How does a protein grip a helical surface where greasy side chains lie among charged and polar ones? It has to cover the former without stranding the latter away from water. Our target, large ribosomal subunit protein uL22 from the Terrabacteria group, poses this problem to a nanobody. Nothing here has been assayed: structures and effects on binding alike are model predictions.

The target: MEVKAIIKGVRISPIKLRLTADMIRGKSVSEAKNIVNNYNSKPARIIKKALDSVVANAVNNNKLDENKLYVKEVRIDMGQVLKRRVPGSRGSIDKNDHRTSHVVIVVDEK

The starting nanobody: QVQLQESGGGLVQAGGSLRLSCAASGNHSLNHLAGWYRQAPGKEREFVAAILRKNLQVYADSVKGRFTISRDNAKNTVYLQMNSLKPEDTAVYYCASATADYWGQGTQVTVSS

The two are predicted to dock like this:
């Protein structure tokens, strides 16, 4: 049984998240937790939040055994570009936009 | 400003070995998180290996047992020891870190049959 979580609109570019996502893809939940708890950085905290959420849903709401769970998918999608509200270029918003990301994480039973 | 410099690539016969190096310049430290990706012609860039705090190592399944990632903190350098090389390991190898925003030029590894 697959269980999915999405964290939308995180204020970090997709490129900064991908190394952490790539490290945990295909790993058991136990290994994935070890990886994201190893270091304290914004990418690791964001991926940890998504992992904790999907595992909690799998265990608490779907009564799955955490010891059988693995990370089936981690996808980093480009999210909404946050527009700066400073007037100045003939009625259009400046190119100082901030990239955001969506984190999609899927766990499944082995 | 972080600059990552890959080196150590070359031409080697199948079954051979190479050691890649990644050096960081500026005030960037590779002690936290560093890794390697590779890209073969016509293929997507793929994860190879990473080294984290306390020397925790993570490998792609395709290289596990053949490649070893390591770090020398005194030289601010990360290494990829590649043993038992296969033609499918042929690619440009790129260093990655948690804070580098751009890929460098990489180092070419070519494994002949």
């Amino acid at each position: 049984m697959e269980v999915k979580a999405i964290i939308k609109g995180v204020r970090i570019s997709p490129i900064k998240l991908r190394l952490t996502a790539d490290m945990i893809r295909g790993k058991s939940v136990s290994e994935a937790k070890n990886i994201v708890n190893n270091y304290n950085s914004k990418p690791a905290r964001i991926i940890k939040k998504a992992l904790d959420s999907v595992v909690a849903n799998a265990v608490n709401n779907n009564k799955l055994d955490e010891n059988k769970l693995y990370v089936k998918e981690v996808r980093i999608d480009m999210g909404q570009v946050l527009k700066r509200r400073v007037p100045g270029s003939r009625g259009s918003i400046d190119k100082n936009d901030h990239r955001t990301s969506h984190v999609v994480i899927v766990v499944d039973e082995k | 400003q972080v600059q990552l410099q890959e080196s150590g690539g070359g031409l080697v016969q199948a079954g051979g070995s190479l050691r890649l190096s990644c050096a960081a310049s500026g005030n960037h430290s590779l002690n936290h998180l560093a890794g390697w990706y590779r890209q073969a012609p016509g293929k997507e860039r793929e994860f190879v290996a990473a080294i984290l705090r306390k020397n925790l190592q993570v490998y792609a399944d395709s290289v596990k047992g053949r490649f070893t990632i390591s770090r020398d903190n005194a030289k601010n350098t990360v290494y990829l020891q590649m043993n038992s090389l296969k033609p499918e390991d042929t690619a440009v190898y790129y260093c990655a870190s948690a804070t580098a925003d751009y890929w460098g030029q990489g180092t070419q590894v070519t494994v002949s049959s």

Numbering runs sequentially along each chain, without any antibody scheme. At the outset, the binder's framework residues Tyr37 and Phe47 lie against target Leu19 and Asp22, while its CDR2 loop covers target Met23, Ile35, Asn38 and Tyr39. Each mutant carries replacements in the binder and is compared with the incumbent, the best design so far.

## Positions 33 and 59

We begin with L33I in CDR1 and Y59W in CDR2. Leu33 rests on target Leu19, Met23 and Tyr39; Tyr59 grazes target Lys27. Does this mutant bind more tightly or more loosely?

Neither: predicted binding is about the same, and the starting design stays. Ile33 gives up Met23, while Trp59 makes a backbone hydrogen bond to Lys27. These changes may offset each other, or both may matter little.

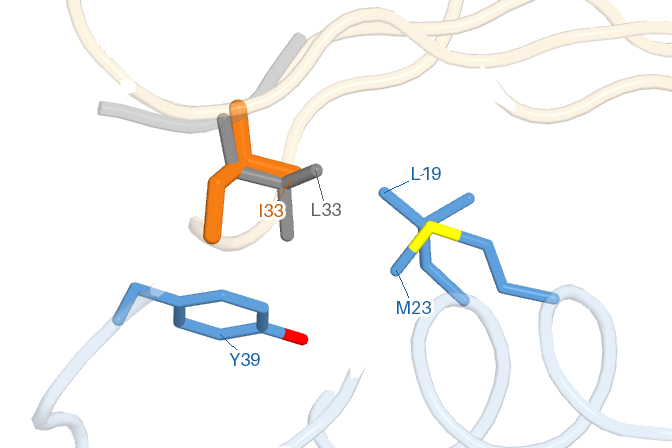
L33I beside target Leu19, Met23 and Tyr39, with the old side chain gray, the new one orange and target residues blue. These views use one predicted model apiece and draw its polar contacts as dashes; only those that persist from model to model count as bonds in the text.

## Positions 33, 99 and 100

Now L33V shortens that same leucine, joined by T99D and A100N in CDR3, where neither original residue steadily touches the target. Is this mutant a worse binder?

No, it is predicted to be better, and all three replacements carry forward. Val33 keeps target Leu19 and Tyr39, Asp99 and Asn100 brush target Lys16 and Ile15, and the binder's Leu52 gains target Ile35. An acid near a lysine plausibly helps, though we cannot divide the credit.

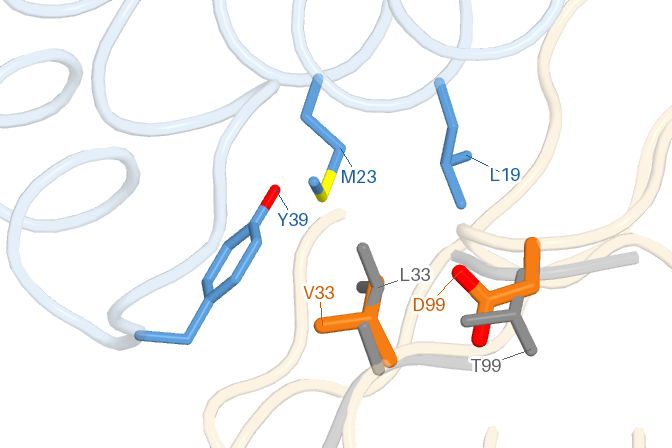
L33V and T99D, with target Leu19, Met23 and Tyr39.

## Positions 52 and 98

Consider L52H with A98T. Leu52, in CDR2, spans target Met23, Ile35, Asn38 and Tyr39; Ala98, in CDR3, skims target Lys16 and Leu19. Does the pair cost us anything?

Yes, a great deal of predicted binding. Thr98 meets Leu19, but His52 retains only Tyr39. The binder's Arg53 loses its backbone hydrogen bond to Asn38, and its Lys64 approaches the like charge of target Lys27. A polar ring probably suits this largely hydrophobic patch poorly.

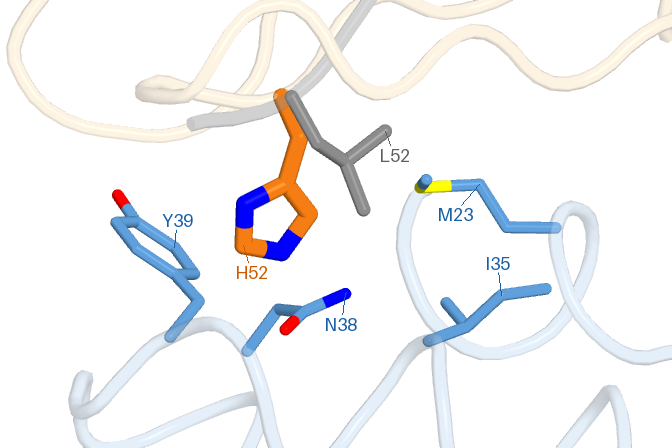
L52H, with target Met23, Ile35, Asn38 and Tyr39.

## Positions 33, 52 and 99

Take V33I, L52S and D99E. Val33 touches target Leu19 and Tyr39, Leu52 covers the patch we just met, and Asp99 brushes target Lys16. What happens to binding?

In the model it deteriorates sharply. Ile33 keeps the same partners, but Ser52 holds only Tyr39, Glu99 has no steady contact, and the binder's Arg53 again loses its hydrogen bond. Serine is probably too small and polar to stand in for leucine.

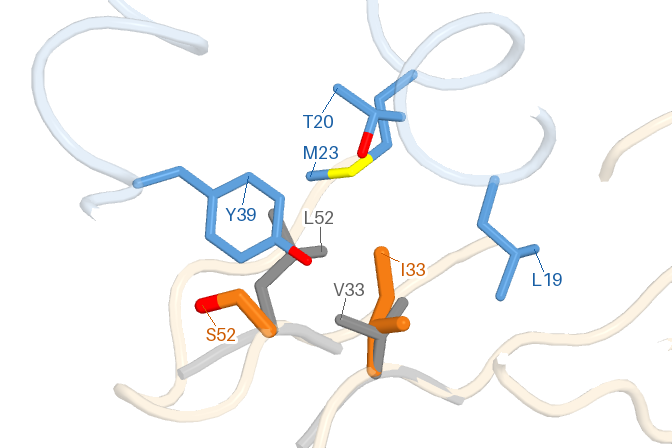
V33I and L52S near target Leu19, Thr20, Met23 and Tyr39, with the old binder overlaid on the new pose.

## Positions 32 and 35

H32E and G35P alter two CDR1 residues that have no steady contact with the target. Is there any binding penalty?

None; the prediction is a bonus, and this mutant becomes the incumbent. Glu32 lies against target Tyr39 and Asn40, hydrogen bonding to the latter's backbone, while Pro35 settles on target Leu19. The binder's Leu56 gains target Asn34, although Leu52 and Arg53 let go of Asn38. Proline may supply both hydrophobic surface and stiffness, but either replacement could be responsible.

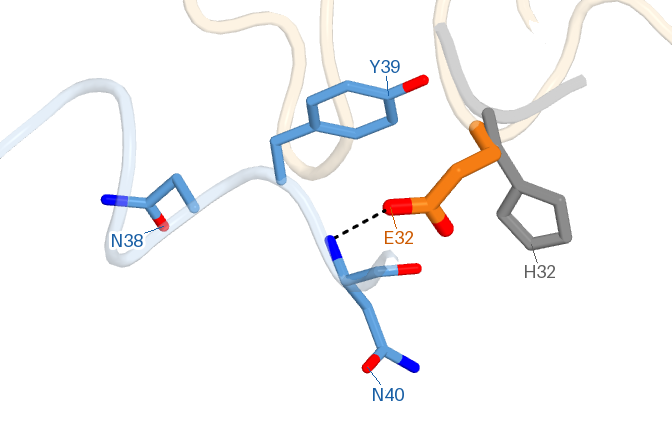
H32E, with target Asn38, Tyr39 and Asn40.

## Positions 50 and 56

Within CDR2, Ala50 touches target Met23, and Leu56 lies on target Asn34 and Asn38. Do A50T and L56S hurt binding?

Yes, they are predicted to hurt. Thr50 adds target Leu19, and the binder's Asp61 forms a salt bridge with target Lys27, but Ser56 has no steady partner and the binder's Glu32 loses its contacts. Position 56 seems to need more reach than serine offers.

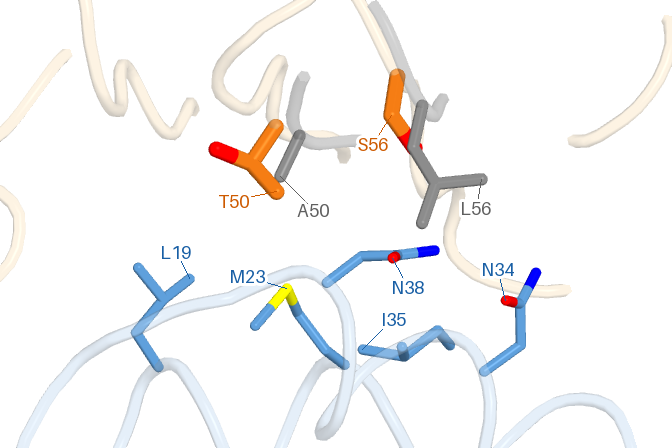
L56S and A50T, with target Leu19, Met23, Asn34, Ile35 and Asn38.

## Positions 34 and 54

Next come A34I, at a CDR1 position without steady target contact, and K54N, where a CDR2 lysine grazes target Asn38. Would you expect tighter or looser binding?

Tighter, says the model, so we keep both. Asn54 sits against Asn38 and hydrogen bonds to it, as two amides readily can. The binder's Leu52 regains Asn38 and Leu56 adds target Ile35, suggesting a better seated loop. Glu32 loses its contacts, so those appear dispensable. Ile34 makes no steady contact, and any contribution from it is probably indirect.

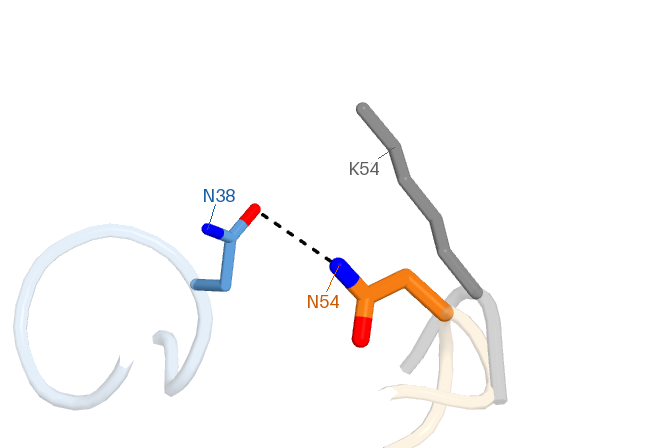
K54N, with target Asn38.

## Positions 35, 52 and 98

This mutant combines P35G, L52F and A98T. Pro35 rests on target Leu19, Leu52 on target Met23, Asn38 and Tyr39, and Ala98 skims Leu19 and Tyr39. Is it worse than the incumbent?

Yes, far worse by prediction. Phe52 keeps leucine's partners and Thr98 meets Leu19, but Gly35 scarcely reaches Leu19. The binder's Leu56 leaves target Asn34 and Ile35, and its Lys64 loses a salt bridge to target Glu31. The bulkier ring may displace CDR2, with the missing proline perhaps adding to the damage.

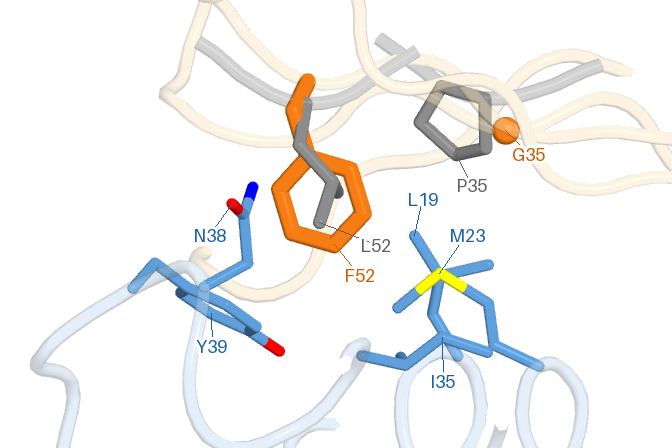
L52F and P35G, with target Leu19, Met23, Ile35, Asn38 and Tyr39.

## Positions 33, 52 and 98

Suppose we make V33A, L52E and A98P. Val33 now touches only target Tyr39, Leu52 covers target Met23, Asn38 and Tyr39, and Ala98 is lightly engaged. Is there a cost?

Yes, the computed loss is large. Ala33 keeps Tyr39 and Pro98 reaches target Leu19, but Glu52 holds Tyr39 alone, and the binder's Asn54 loses its hydrogen bond. The likeliest trouble is a charge placed where hydrophobic cover used to be.

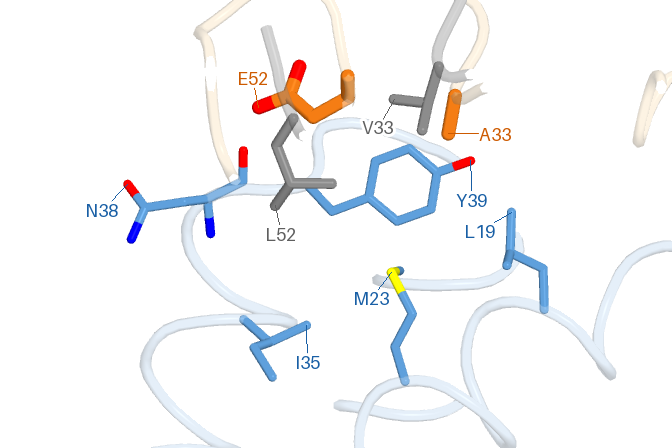
L52E and V33A, with target Leu19, Met23, Ile35, Asn38 and Tyr39.

## Positions 33, 56 and 99

Here we have V33L, L56V and D99V. Val33 touches target Tyr39, Leu56 rests on target Asn34 and Ile35, and Asp99 now lies against target Lys16. What becomes of binding?

It is predicted to fall steeply. Leu33 recovers target Leu19 and Met23, yet Val56 trades its partners for Asn38, Val99 hardly meets Lys16, and the binder's Asn100 leaves target Ile15. Shortening one side chain and removing the other's charge probably outweigh the added packing.

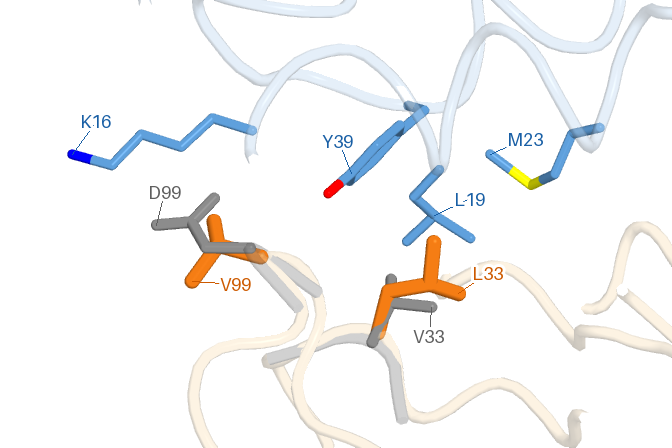
V33L and D99V, with target Lys16, Leu19, Met23 and Tyr39.

## Positions 98 and 99

A98V and D99S change only CDR3, where Ala98 skims target Leu19 and Tyr39 and Asp99 meets target Lys16. Do we pay a penalty?

Yes, the model predicts one. Val98 engages Leu19, but Ser99 has no steady contact, and the binder's Asp101 takes over target Ile15 from Asn100. Losing the acid beside Lys16 could explain this, as could extra bulk shifting the loop.

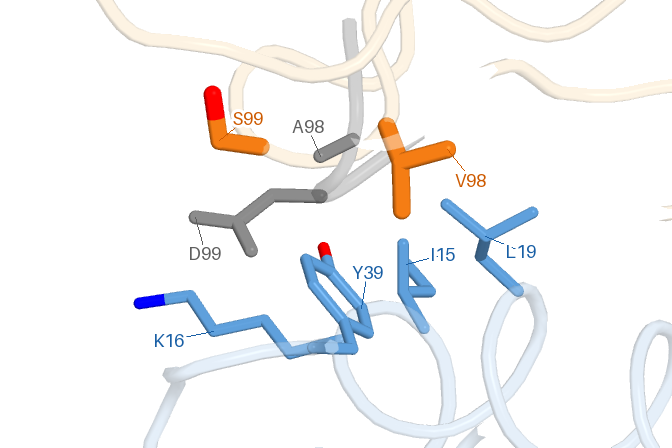
A98V and D99S, with target Ile15, Lys16, Leu19 and Tyr39.

## Positions 28, 52 and 99

Now try H28L, L52F and D99E. His28, in CDR1, has no steady partner; Leu52 covers target Met23, Asn38 and Tyr39; Asp99 meets target Lys16. Does this hurt?

Yes, predicted binding weakens. Leu28 remains unengaged and Phe52 keeps the same partners, but the binder's Leu56 again leaves target Asn34 and Ile35. Glu99 only brushes Tyr39, and Asn100 loses target Ile15. Preserving hydrophobicity and charge is apparently not enough when the shapes change.

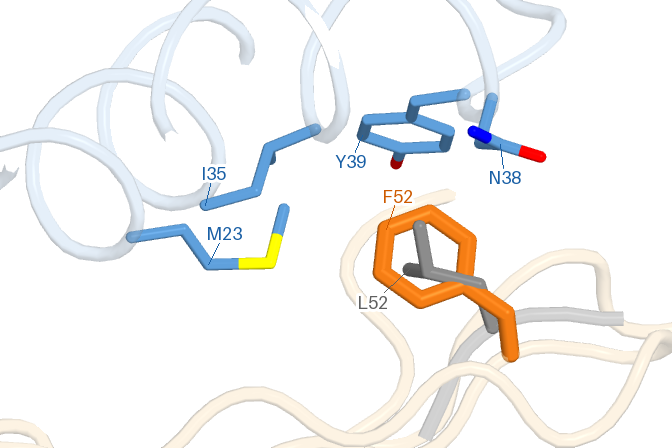
L52F, with target Met23, Ile35, Asn38 and Tyr39.

## Positions 52, 54 and 98

L52Q and N54H replace the leucine over target Met23 and the asparagine bonded to target Asn38, while A98M enlarges the alanine near target Leu19. Tighter or looser?

Looser, in the prediction. Gln52 hydrogen bonds to the backbone of target Ile35 and keeps Tyr39 but abandons Met23 and Asn38, and His54 has no steady contact. Met98 reaches Leu19 as the binder's Asp99 and Asn100 lose their partners. One new hydrogen bond seems poor compensation.

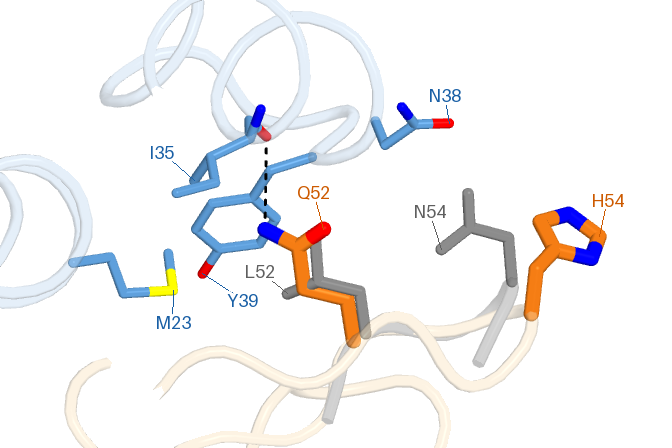
L52Q and N54H, with target Met23, Ile35, Asn38 and Tyr39.

## Positions 59 and 98

In the incumbent, Tyr59 makes a backbone hydrogen bond to target Lys27, and Ala98 skims target Leu19 and Tyr39. Is a mutant with Y59V and A98L worse?

Yes, it is computed to be worse. Val59 keeps the bond, which needs no particular side chain. Leu98 presses on Leu19, while the binder's Asp99 and Asn100 come away from target Lys16 and Ile15. Bulk at 98 may lever its neighbours off the helix.

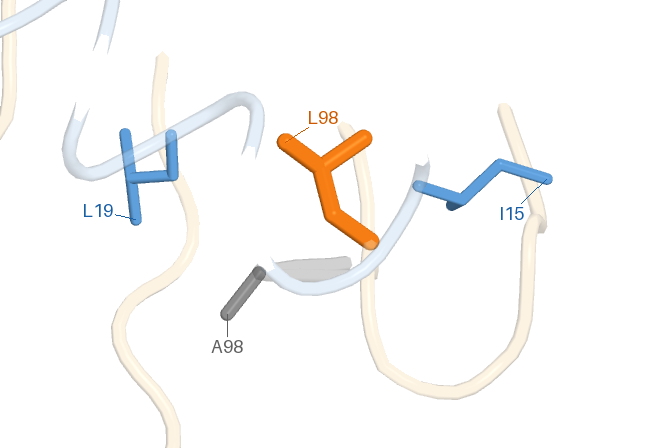
A98L near target Ile15 and Leu19, with the old binder overlaid on the new pose.

## Positions 52 and 99

Take L52F and D99E without H28L, again replacing the residues over target Met23 and Lys16. Does this cost anything?

Yes, predicted binding drops. Phe52 keeps leucine's partners, Glu99 only grazes Lys16, and the binder's Leu56 and Asn100 lose the same contacts as before. So H28L is not needed for the decline, though we cannot separate the other two.

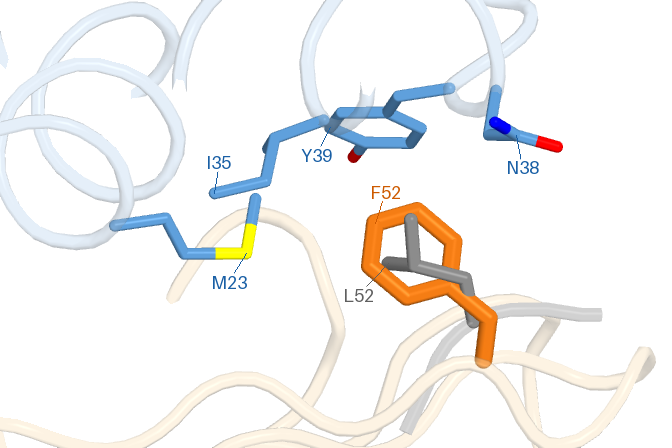
L52F, with target Met23, Ile35, Asn38 and Tyr39.

## Positions 52, 56 and 98

Consider L52F, L56T and A98L. The two leucines together cover target Met23, Asn34, Ile35, Asn38 and Tyr39, and Ala98 skims target Leu19. What happens to binding?

It deteriorates greatly in the model. Phe52 holds its partners and Leu98 meets Leu19, but Thr56 merely brushes Asn38. The binder's Asn54 loses its hydrogen bond, and Asp99 and Asn100 detach. Both loops probably sit less well.

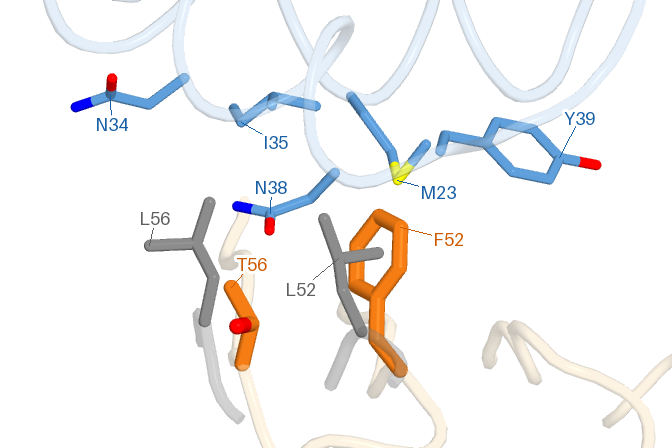
L52F and L56T, with target Met23, Asn34, Ile35, Asn38 and Tyr39.

## What does this target want?

The best design carries H32E, L33V, A34I, G35P, K54N, T99D and A100N. Its interface is confidently modelled, and it is predicted to bind far better than the starting nanobody.

Its sequence: QVQLQESGGGLVQAGGSLRLSCAASGNHSLNEVIPWYRQAPGKEREFVAAILRNNLQVYADSVKGRFTISRDNAKNTVYLQMNSLKPEDTAVYYCASADNDYWGQGTQVTVSS

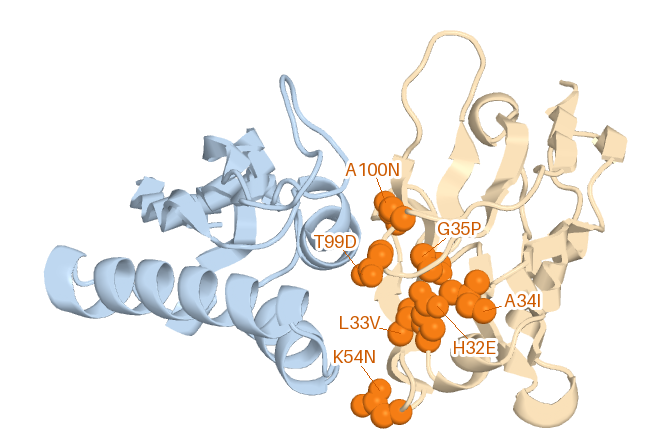
The final complex, with the target pale blue, the binder pale orange and side chains that differ from the start as orange spheres.

The predictions favor hydrophobic cover over target Leu19, Met23, Ile35 and Tyr39, supplied by the binder's Val33, Pro35, Phe47, Leu52, Leu56 and Val58. Around that core they favor matched polar partners: binder Tyr37 for target Asp22, Asn54 for Asn38, Lys64 for Glu31, and the backbone at 59 for Lys27. In CDR3 they favor a small Ala98, with Asp99 beside target Lys16 and Asn100 against target Ile15.

They disfavor polar or aromatic residues at binder position 52, shorter ones at 56, larger ones at 98, and exchanging the aspartate at 99, even for glutamate. Because replacements always come in groups, these are inferences from recurring patterns. Throughout, a new contact appears to be worth little if it unseats those around it.